Interviewer: The target is a TfoX N-terminal domain-containing protein, with this sequence: MLDESITSEERFAVLVGELLSYPGVTPPADGRQAKKGFGASGLKVHDKIFAMLTRGRLIVKLPKARVDELVVSGDGERFDPRKNGRLMKEWLVLEPTSQIEWLALAREALAFVSAQH

The starting nanobody is: EVQLVESGGGVVQPGGSLRLSCAASGFTLGSENMYWYRQAAGIERELIASIFKTGYTLYVKSVKGRFTISRDNSENTMYLQMNSLRAEDTGLYYCAKPKGSAADISRRGIREYMYWGQGTLVTVSS

Backbone model:
């Protein structure tokens, strides 16, 4: 495995900082106004989560076709938030070994979720 | 010229408190995302706290609830208030700021993307 010089928390924090400049983007509800419930700690645009960090894995909301493509390429898997086999069609959990840059993927997710506004 | 100067480190007993300062020059600190890192002997620097240009903050789990990052824009200075210090908090503490737009953040490029201070040493010992 690669010698990790940074943590997933560090990568996500920098990603959050870069995306906060976009209109309607709000930070994760960590340390200030944390709310209960699924996705409460995710990065949001217009109050809808598009990216989050869970157990060291980046999770992003993308069009179903894009998720399907990334699963086929081996870059991720579909999100199963309850670990019960019910896979979400518009959520990708990025593989730790994927070469896809986190910021680029999160920008895709931002654009997708923003278009639903 | 961008400069970051950390201060406020010292020797403290477990359970004690310290306040670190990061004095910035060459840029407006309040217009930047700013970070605190620490480095214990024998390991790589690790992110511990972030304050974004919007004023929002994030902390890693190991310091959450004990450390508070803040800034005073009139003094162009960032702070780290450290309470309930433990032996594992011993290390060299750095502040950091991005060099510009982070167009190409990668797992291995983040350190080259940052300006760093020289660090201030915190020793927690009984």
């Amino acid at each position: 495995m690669l010698d990790e010089s940074i943590t997933s928390e560090e990568r996500f924090a920098v990603l959050v900082g870069e995306l906060l400049s976009y209109p309607g983007v709000t930070p994760p509800a960590d340390g200030r106004q944390a709310k209960k419930g699924f996705g409460a700690s995710g990065l949001k645009v217009h109050d809808k989560i598009f990216a989050m960090l869970t157990r060291g894995r980046l999770i992003v909301k993308l069009p179903k076709a894009r998720v399907d493509e990334l699963v086929v390429s081996g870059d991720g898997e579909r999100f199963d938030p309850r670990k019960n086999g019910r896979l979400m069609k518009e959520w990708l959990v990025l593989e730790p070994t994927s070469q896809i840059e986190w910021l680029a993927l999160a920008r895709e997710a931002l654009a997708f979720v923003s278009a639903q506004h | 010229e961008v400069q970051l100067v950390e201060s406020g480190g010292g020797v403290v007993q477990p359970g004690g408190s310290l306040r670190l300062s990061c004095a910035a020059s060459g840029f407006t600190l309040g217009s930047e995302n700013m970070y605190w890192y620490r480095q214990a002997a024998g390991i790589e620097r690790e992110l511990i706290a972030s304050i974004f240009k919007t004023g929002y903050t994030l902390y890693v789990k190991s310091v959450k609830g004990r450390f508070t990052i803040s800034r005073d824009n009139s003094e162009n200075t960032m702070y780290l208030q450290m309470n309930s210090l433990r032996a594992e908090d011993t290390g060299l503490y750095y502040c950091a700021k991005p060099k510009g737009s982070a167009a190409d953040i990668s797992r291995r490029g983040i350190r080259e993307y940052m300006y760093w201070g020289q660090g201030t040493l915190v020793t927690v010992s009984s």

Designer: All structures here are computer models, and the effects on binding are predicted from them, not measured.

Interviewer: Numbering sequentially along each chain, what does N33L in the binder's CDR1 do?

Designer: It is predicted to impair binding severely. N33 rests against target G17, a helix residue with no side chain, whereas the mutant has no reliable docked position. Leucine may be too bulky for so close an approach. The starting design remains the current lead.

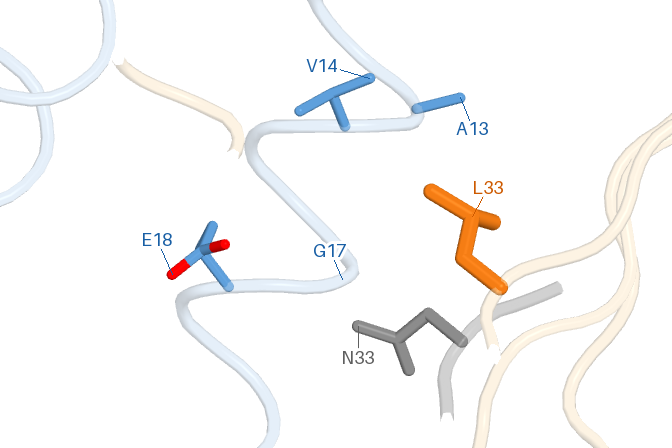
N33L near target A13, V14, G17 and E18, with the old side chain gray, the new one orange and target residues blue. Only one of the repeated predictions is pictured each time, with dashes for its possible hydrogen bonds; the discussion ignores those that don't recur across predictions.

Interviewer: What about P98L, in CDR3?

Designer: This mutant is predicted to bind better and becomes the current lead. Proline makes no stable target contact, while leucine grazes target V14 and E18. Binder Y35 gains contact with target V14, and binder Y56 meets target P28 and hydrogen-bonds to its backbone, although binder V60 leaves target E9. The benefit may therefore be largely indirect.

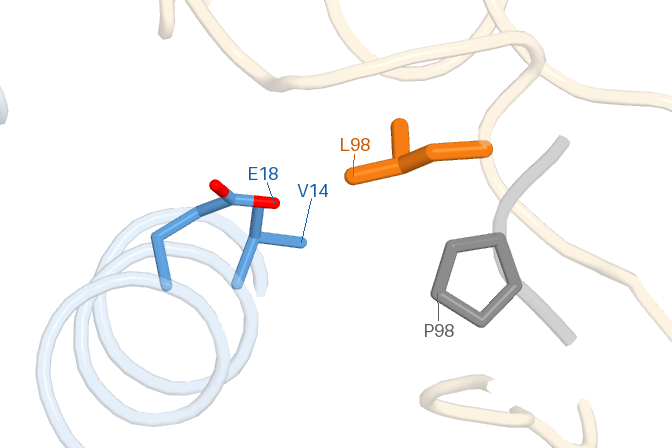
P98L with target V14 and E18.

Interviewer: How does F52M in CDR2 fare?

Designer: It underperforms badly in silico. The F52 ring lies across target A13, V16, G17 and L20, and with methionine no convincing complex forms. The small alanine and glycine probably leave a shallow hollow that suits a flat ring better than a flexible chain.

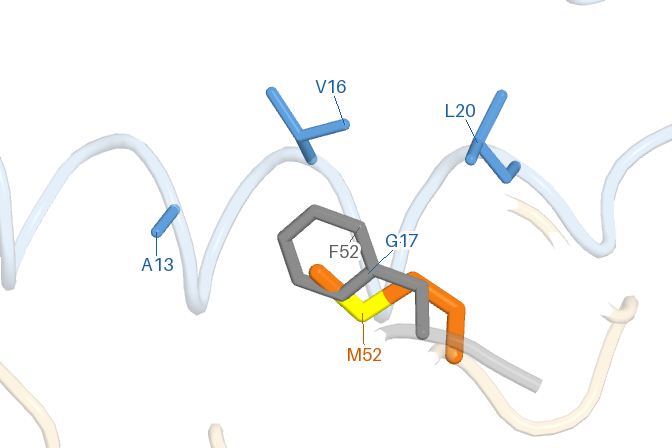
F52M with target A13, V16, G17 and L20.

Interviewer: And S106Q, in CDR3?

Designer: Predicted binding is essentially unchanged. Serine only brushes target E101, and the longer glutamine settles against it without evident benefit, so serine stays.

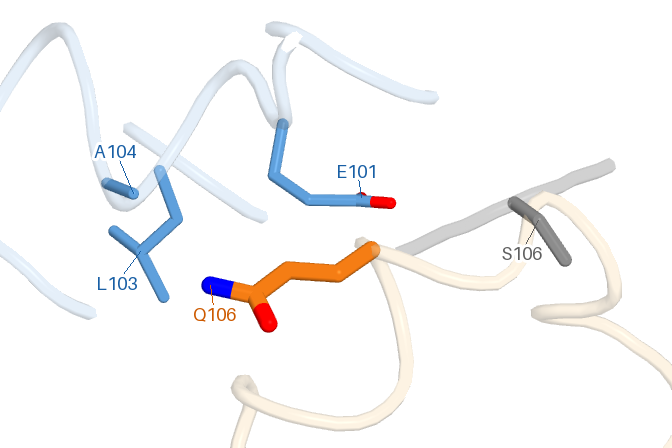
S106Q in overlaid models, with target E101, L103 and A104.

Interviewer: What happens with Y56M in CDR2?

Designer: It is expected to bind about as well as the current lead. Methionine keeps contact with target P27 but gives up tyrosine's packing and backbone hydrogen bond at target P28, suggesting those are dispensable. The substitution is not kept.

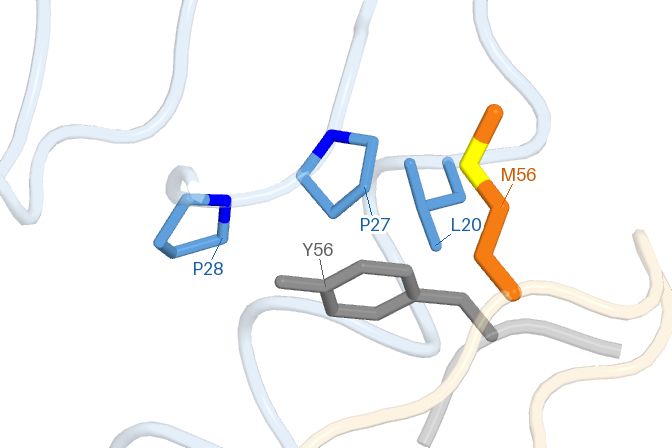
Y56M with target L20, P27 and P28.

Interviewer: What does F52I do?

Designer: It is predicted to diminish binding sharply. Phenylalanine's fit over target A13, V16, G17 and L20 gives way to an uncertain placement of the binder. Both isoleucine and methionine are hydrophobic, so the ring's shape seems to matter beyond its greasiness.

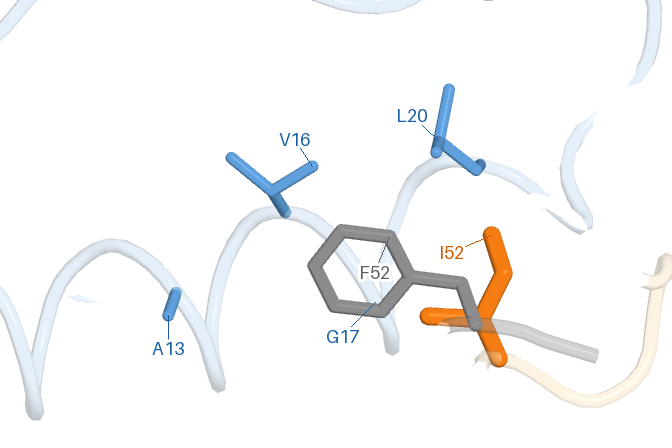
F52I with target A13, V16, G17 and L20.

Interviewer: And nearby in CDR2, S50D?

Designer: That mutant is expected to be a weaker binder. Serine lightly touches target A13, while aspartate leaves the docking unresolved. A larger, charged group may be costly to bury beside a nonpolar methyl.

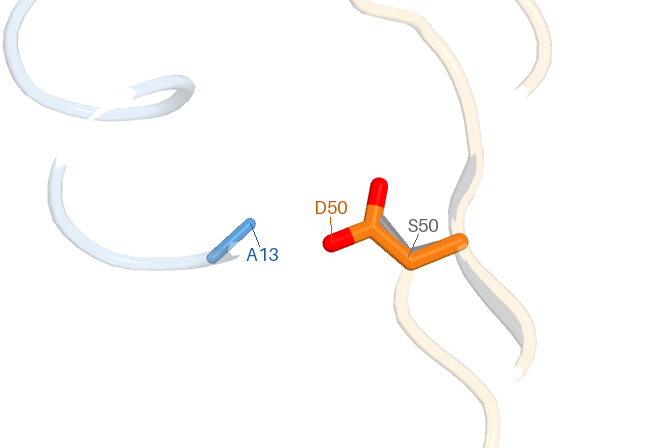
S50D in overlaid models, with target A13.

Interviewer: Back in CDR3, how does L98F compare?

Designer: It is predicted to bind worse, so leucine stays. Phenylalanine retains the glancing contact with target E18 but loses the one with V14. Leucine may fit this space better than either the constrained proline or a broad aromatic ring.

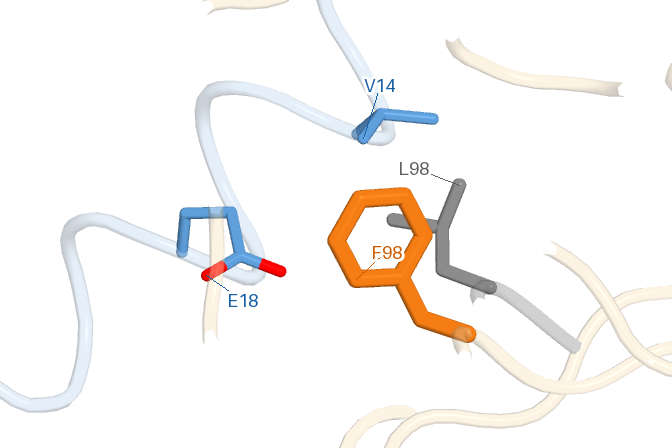
L98F with target V14 and E18.

Interviewer: What about R107L, in the same loop?

Designer: It is predicted to boost binding and joins P98L in the current lead. Arginine only skims target E4 and R11, whereas leucine nestles against target R11, V14 and L15. Plausibly, this covers a nonpolar patch while removing a positive charge near another. The binder also shifts: its A102 backbone hydrogen-bonds to target E18, and its E44 meets target S5 while approaching the like-charged target D3.

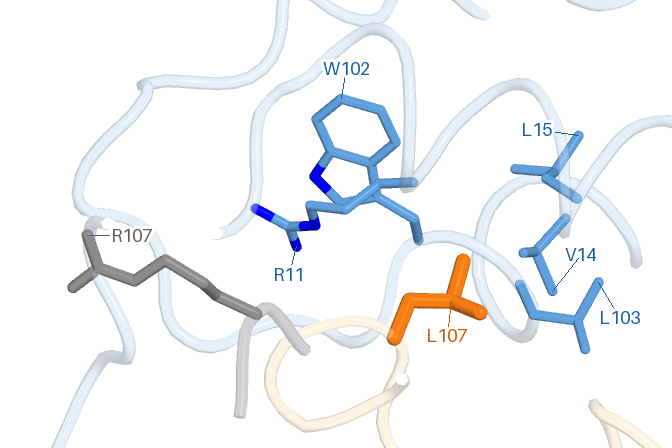
R107L in overlaid models, with target R11, V14, L15, W102 and L103.

Interviewer: What comes of E32Y, in CDR1?

Designer: It performs about the same in silico and is set aside. Neither side chain holds a contact with the target. Binder A102 loses its hydrogen bond to target E18 and binder L107 loses target L15, perhaps offset by binder E44 moving away from target D3.

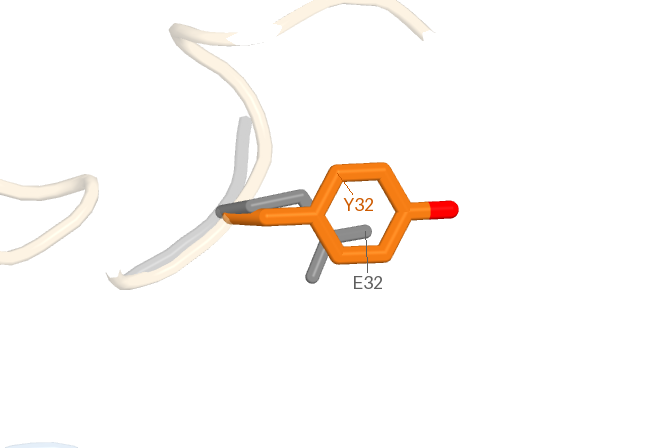
E32Y, with no target residue close enough to draw.

Interviewer: And S106G, in CDR3?

Designer: Predicted binding holds level, and serine is retained. In the current lead, S106 hydrogen-bonds to target E101. Glycine hardly reaches that residue, but the backbone of binder L107 bonds to it instead, which may compensate.

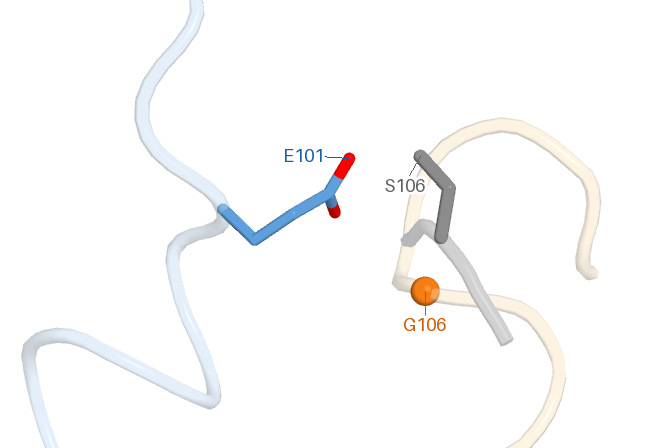
S106G with target E101.

Interviewer: How does Y56F do in CDR2?

Designer: It is predicted to bind much as before. Tyrosine now touches target L20, P27 and P28, and phenylalanine keeps the prolines but loses L20 and the backbone hydrogen bond. As with methionine, the hydroxyl looks optional, though tyrosine stays.

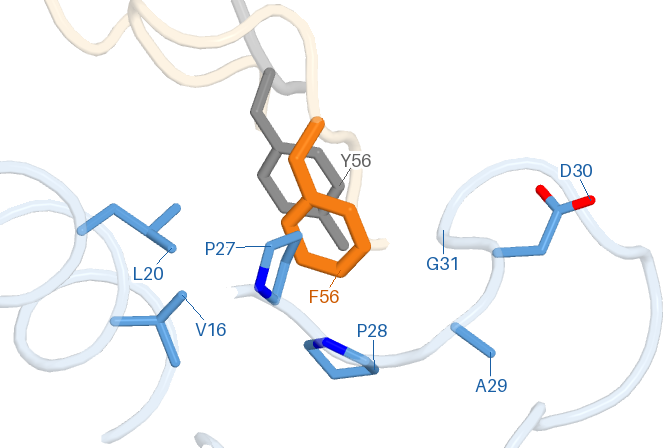
Y56F with nearby target residues including L20, P27 and P28.

Interviewer: What about S101D, in CDR3?

Designer: No real change in binding is predicted, and it is not carried forward. Serine hydrogen-bonds to target E18, while aspartate makes no lasting contact, and binder A102 also loses its bond to E18. Those bonds apparently add little, perhaps because water can replace them.

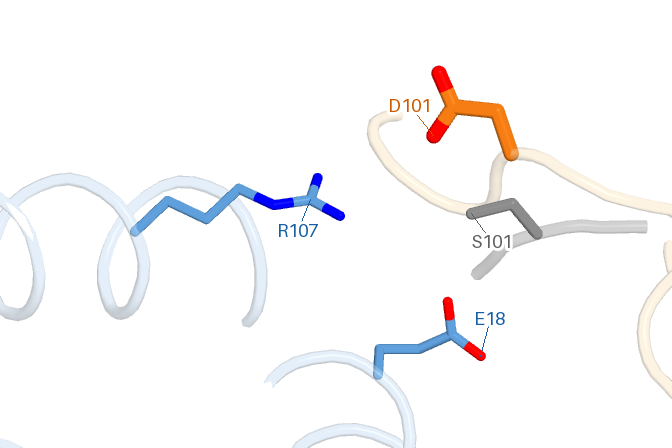
S101D with target E18 and R107.

Interviewer: And I110L, further along the loop?

Designer: It matches the current lead in silico, so isoleucine remains. Both isomers lie against target E10 and V14, suggesting that either branching pattern fits. A salt bridge appears between binder K64 and target D30 without a clear payoff.

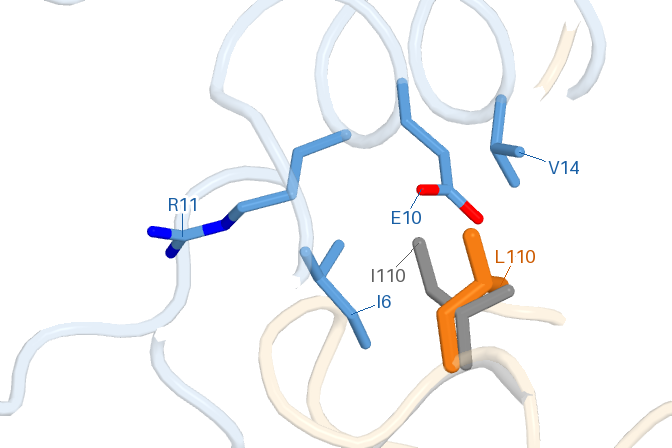
I110L with target I6, E10, R11 and V14.

Interviewer: What does Y113N in CDR3 do?

Designer: It is predicted to improve binding and enters the current lead. Neither residue steadily touches the target, so direct contacts don't explain this. Elsewhere, the binder's L107 backbone bonds to target E101 and its R111 packs against target E10. Binder E44 leaves target D3 and S5, and binder S101 loses its bond to target E18. The loop may simply settle differently.

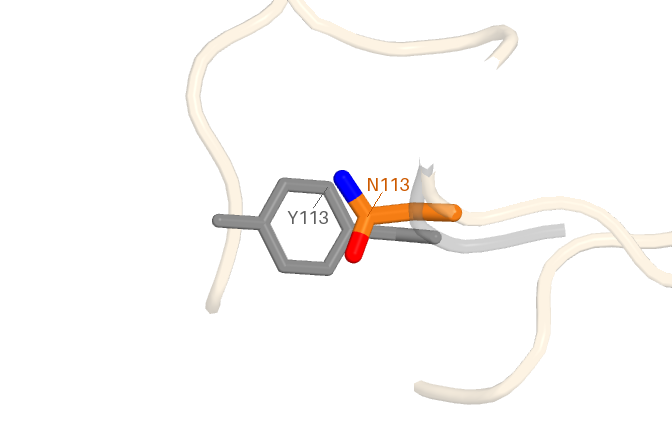
Y113N, with no target residue close enough to draw.

Interviewer: How about R111F, also in CDR3?

Designer: It is expected to be a far weaker binder. Arginine both lies against target E10 and forms a salt bridge with it, whereas phenylalanine contacts target I6 as the binder shifts. Binder T54 gains target L20, but binder V60, L107 and I110 lose target E9, L15 and E10, respectively. The charge pair probably helps hold the surrounding interface in register.

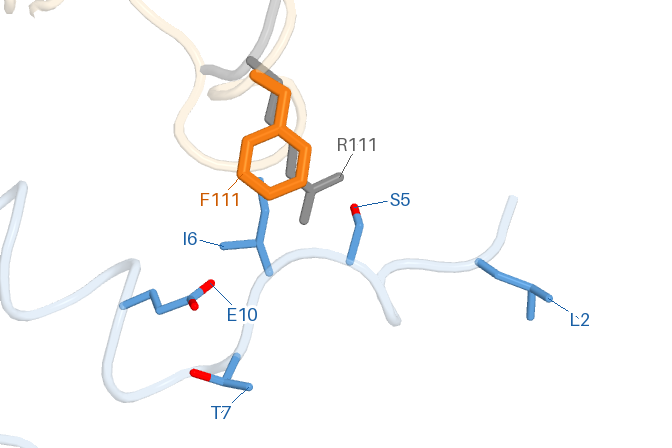
R111F with target L2, S5, I6, T7 and E10.

Interviewer: Which design comes out best overall?

Designer: P98L+R107L+Y113N, which is predicted to bind far better than the start and has a confidently modelled interface. Its sequence is: EVQLVESGGGVVQPGGSLRLSCAASGFTLGSENMYWYRQAAGIERELIASIFKTGYTLYVKSVKGRFTISRDNSENTMYLQMNSLRAEDTGLYYCAKLKGSAADISLRGIRENMYWGQGTLVTVSS

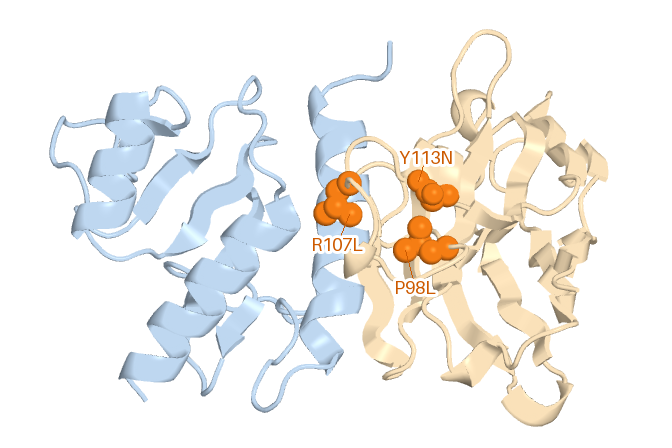
The whole final complex, with the target pale blue, the binder pale orange and the side chains of P98L+R107L+Y113N as orange spheres.

Interviewer: So what does this target want from a binder?

Designer: The predictions favor close coverage of the target's helical face from E10 to L20. That means an aromatic ring at binder position 52 over target A13, V16, G17 and L20, a compact asparagine at 33 beside target G17, and leucine at 107 against target R11, V14 and L15. They also favor polar partners for target E10: a salt bridge from binder R111, accompanied in the model by a hydrogen bond from framework Y37. Binder L98 and N113 seem to help mostly indirectly.

Binder positions 32, 56, 101, 106 and 110 tolerate the substitutions tried. On the binder, the predictions argue against trading F52 for a nonaromatic chain, putting leucine at 33 or aspartate at 50, and placing phenylalanine at 98 or 111.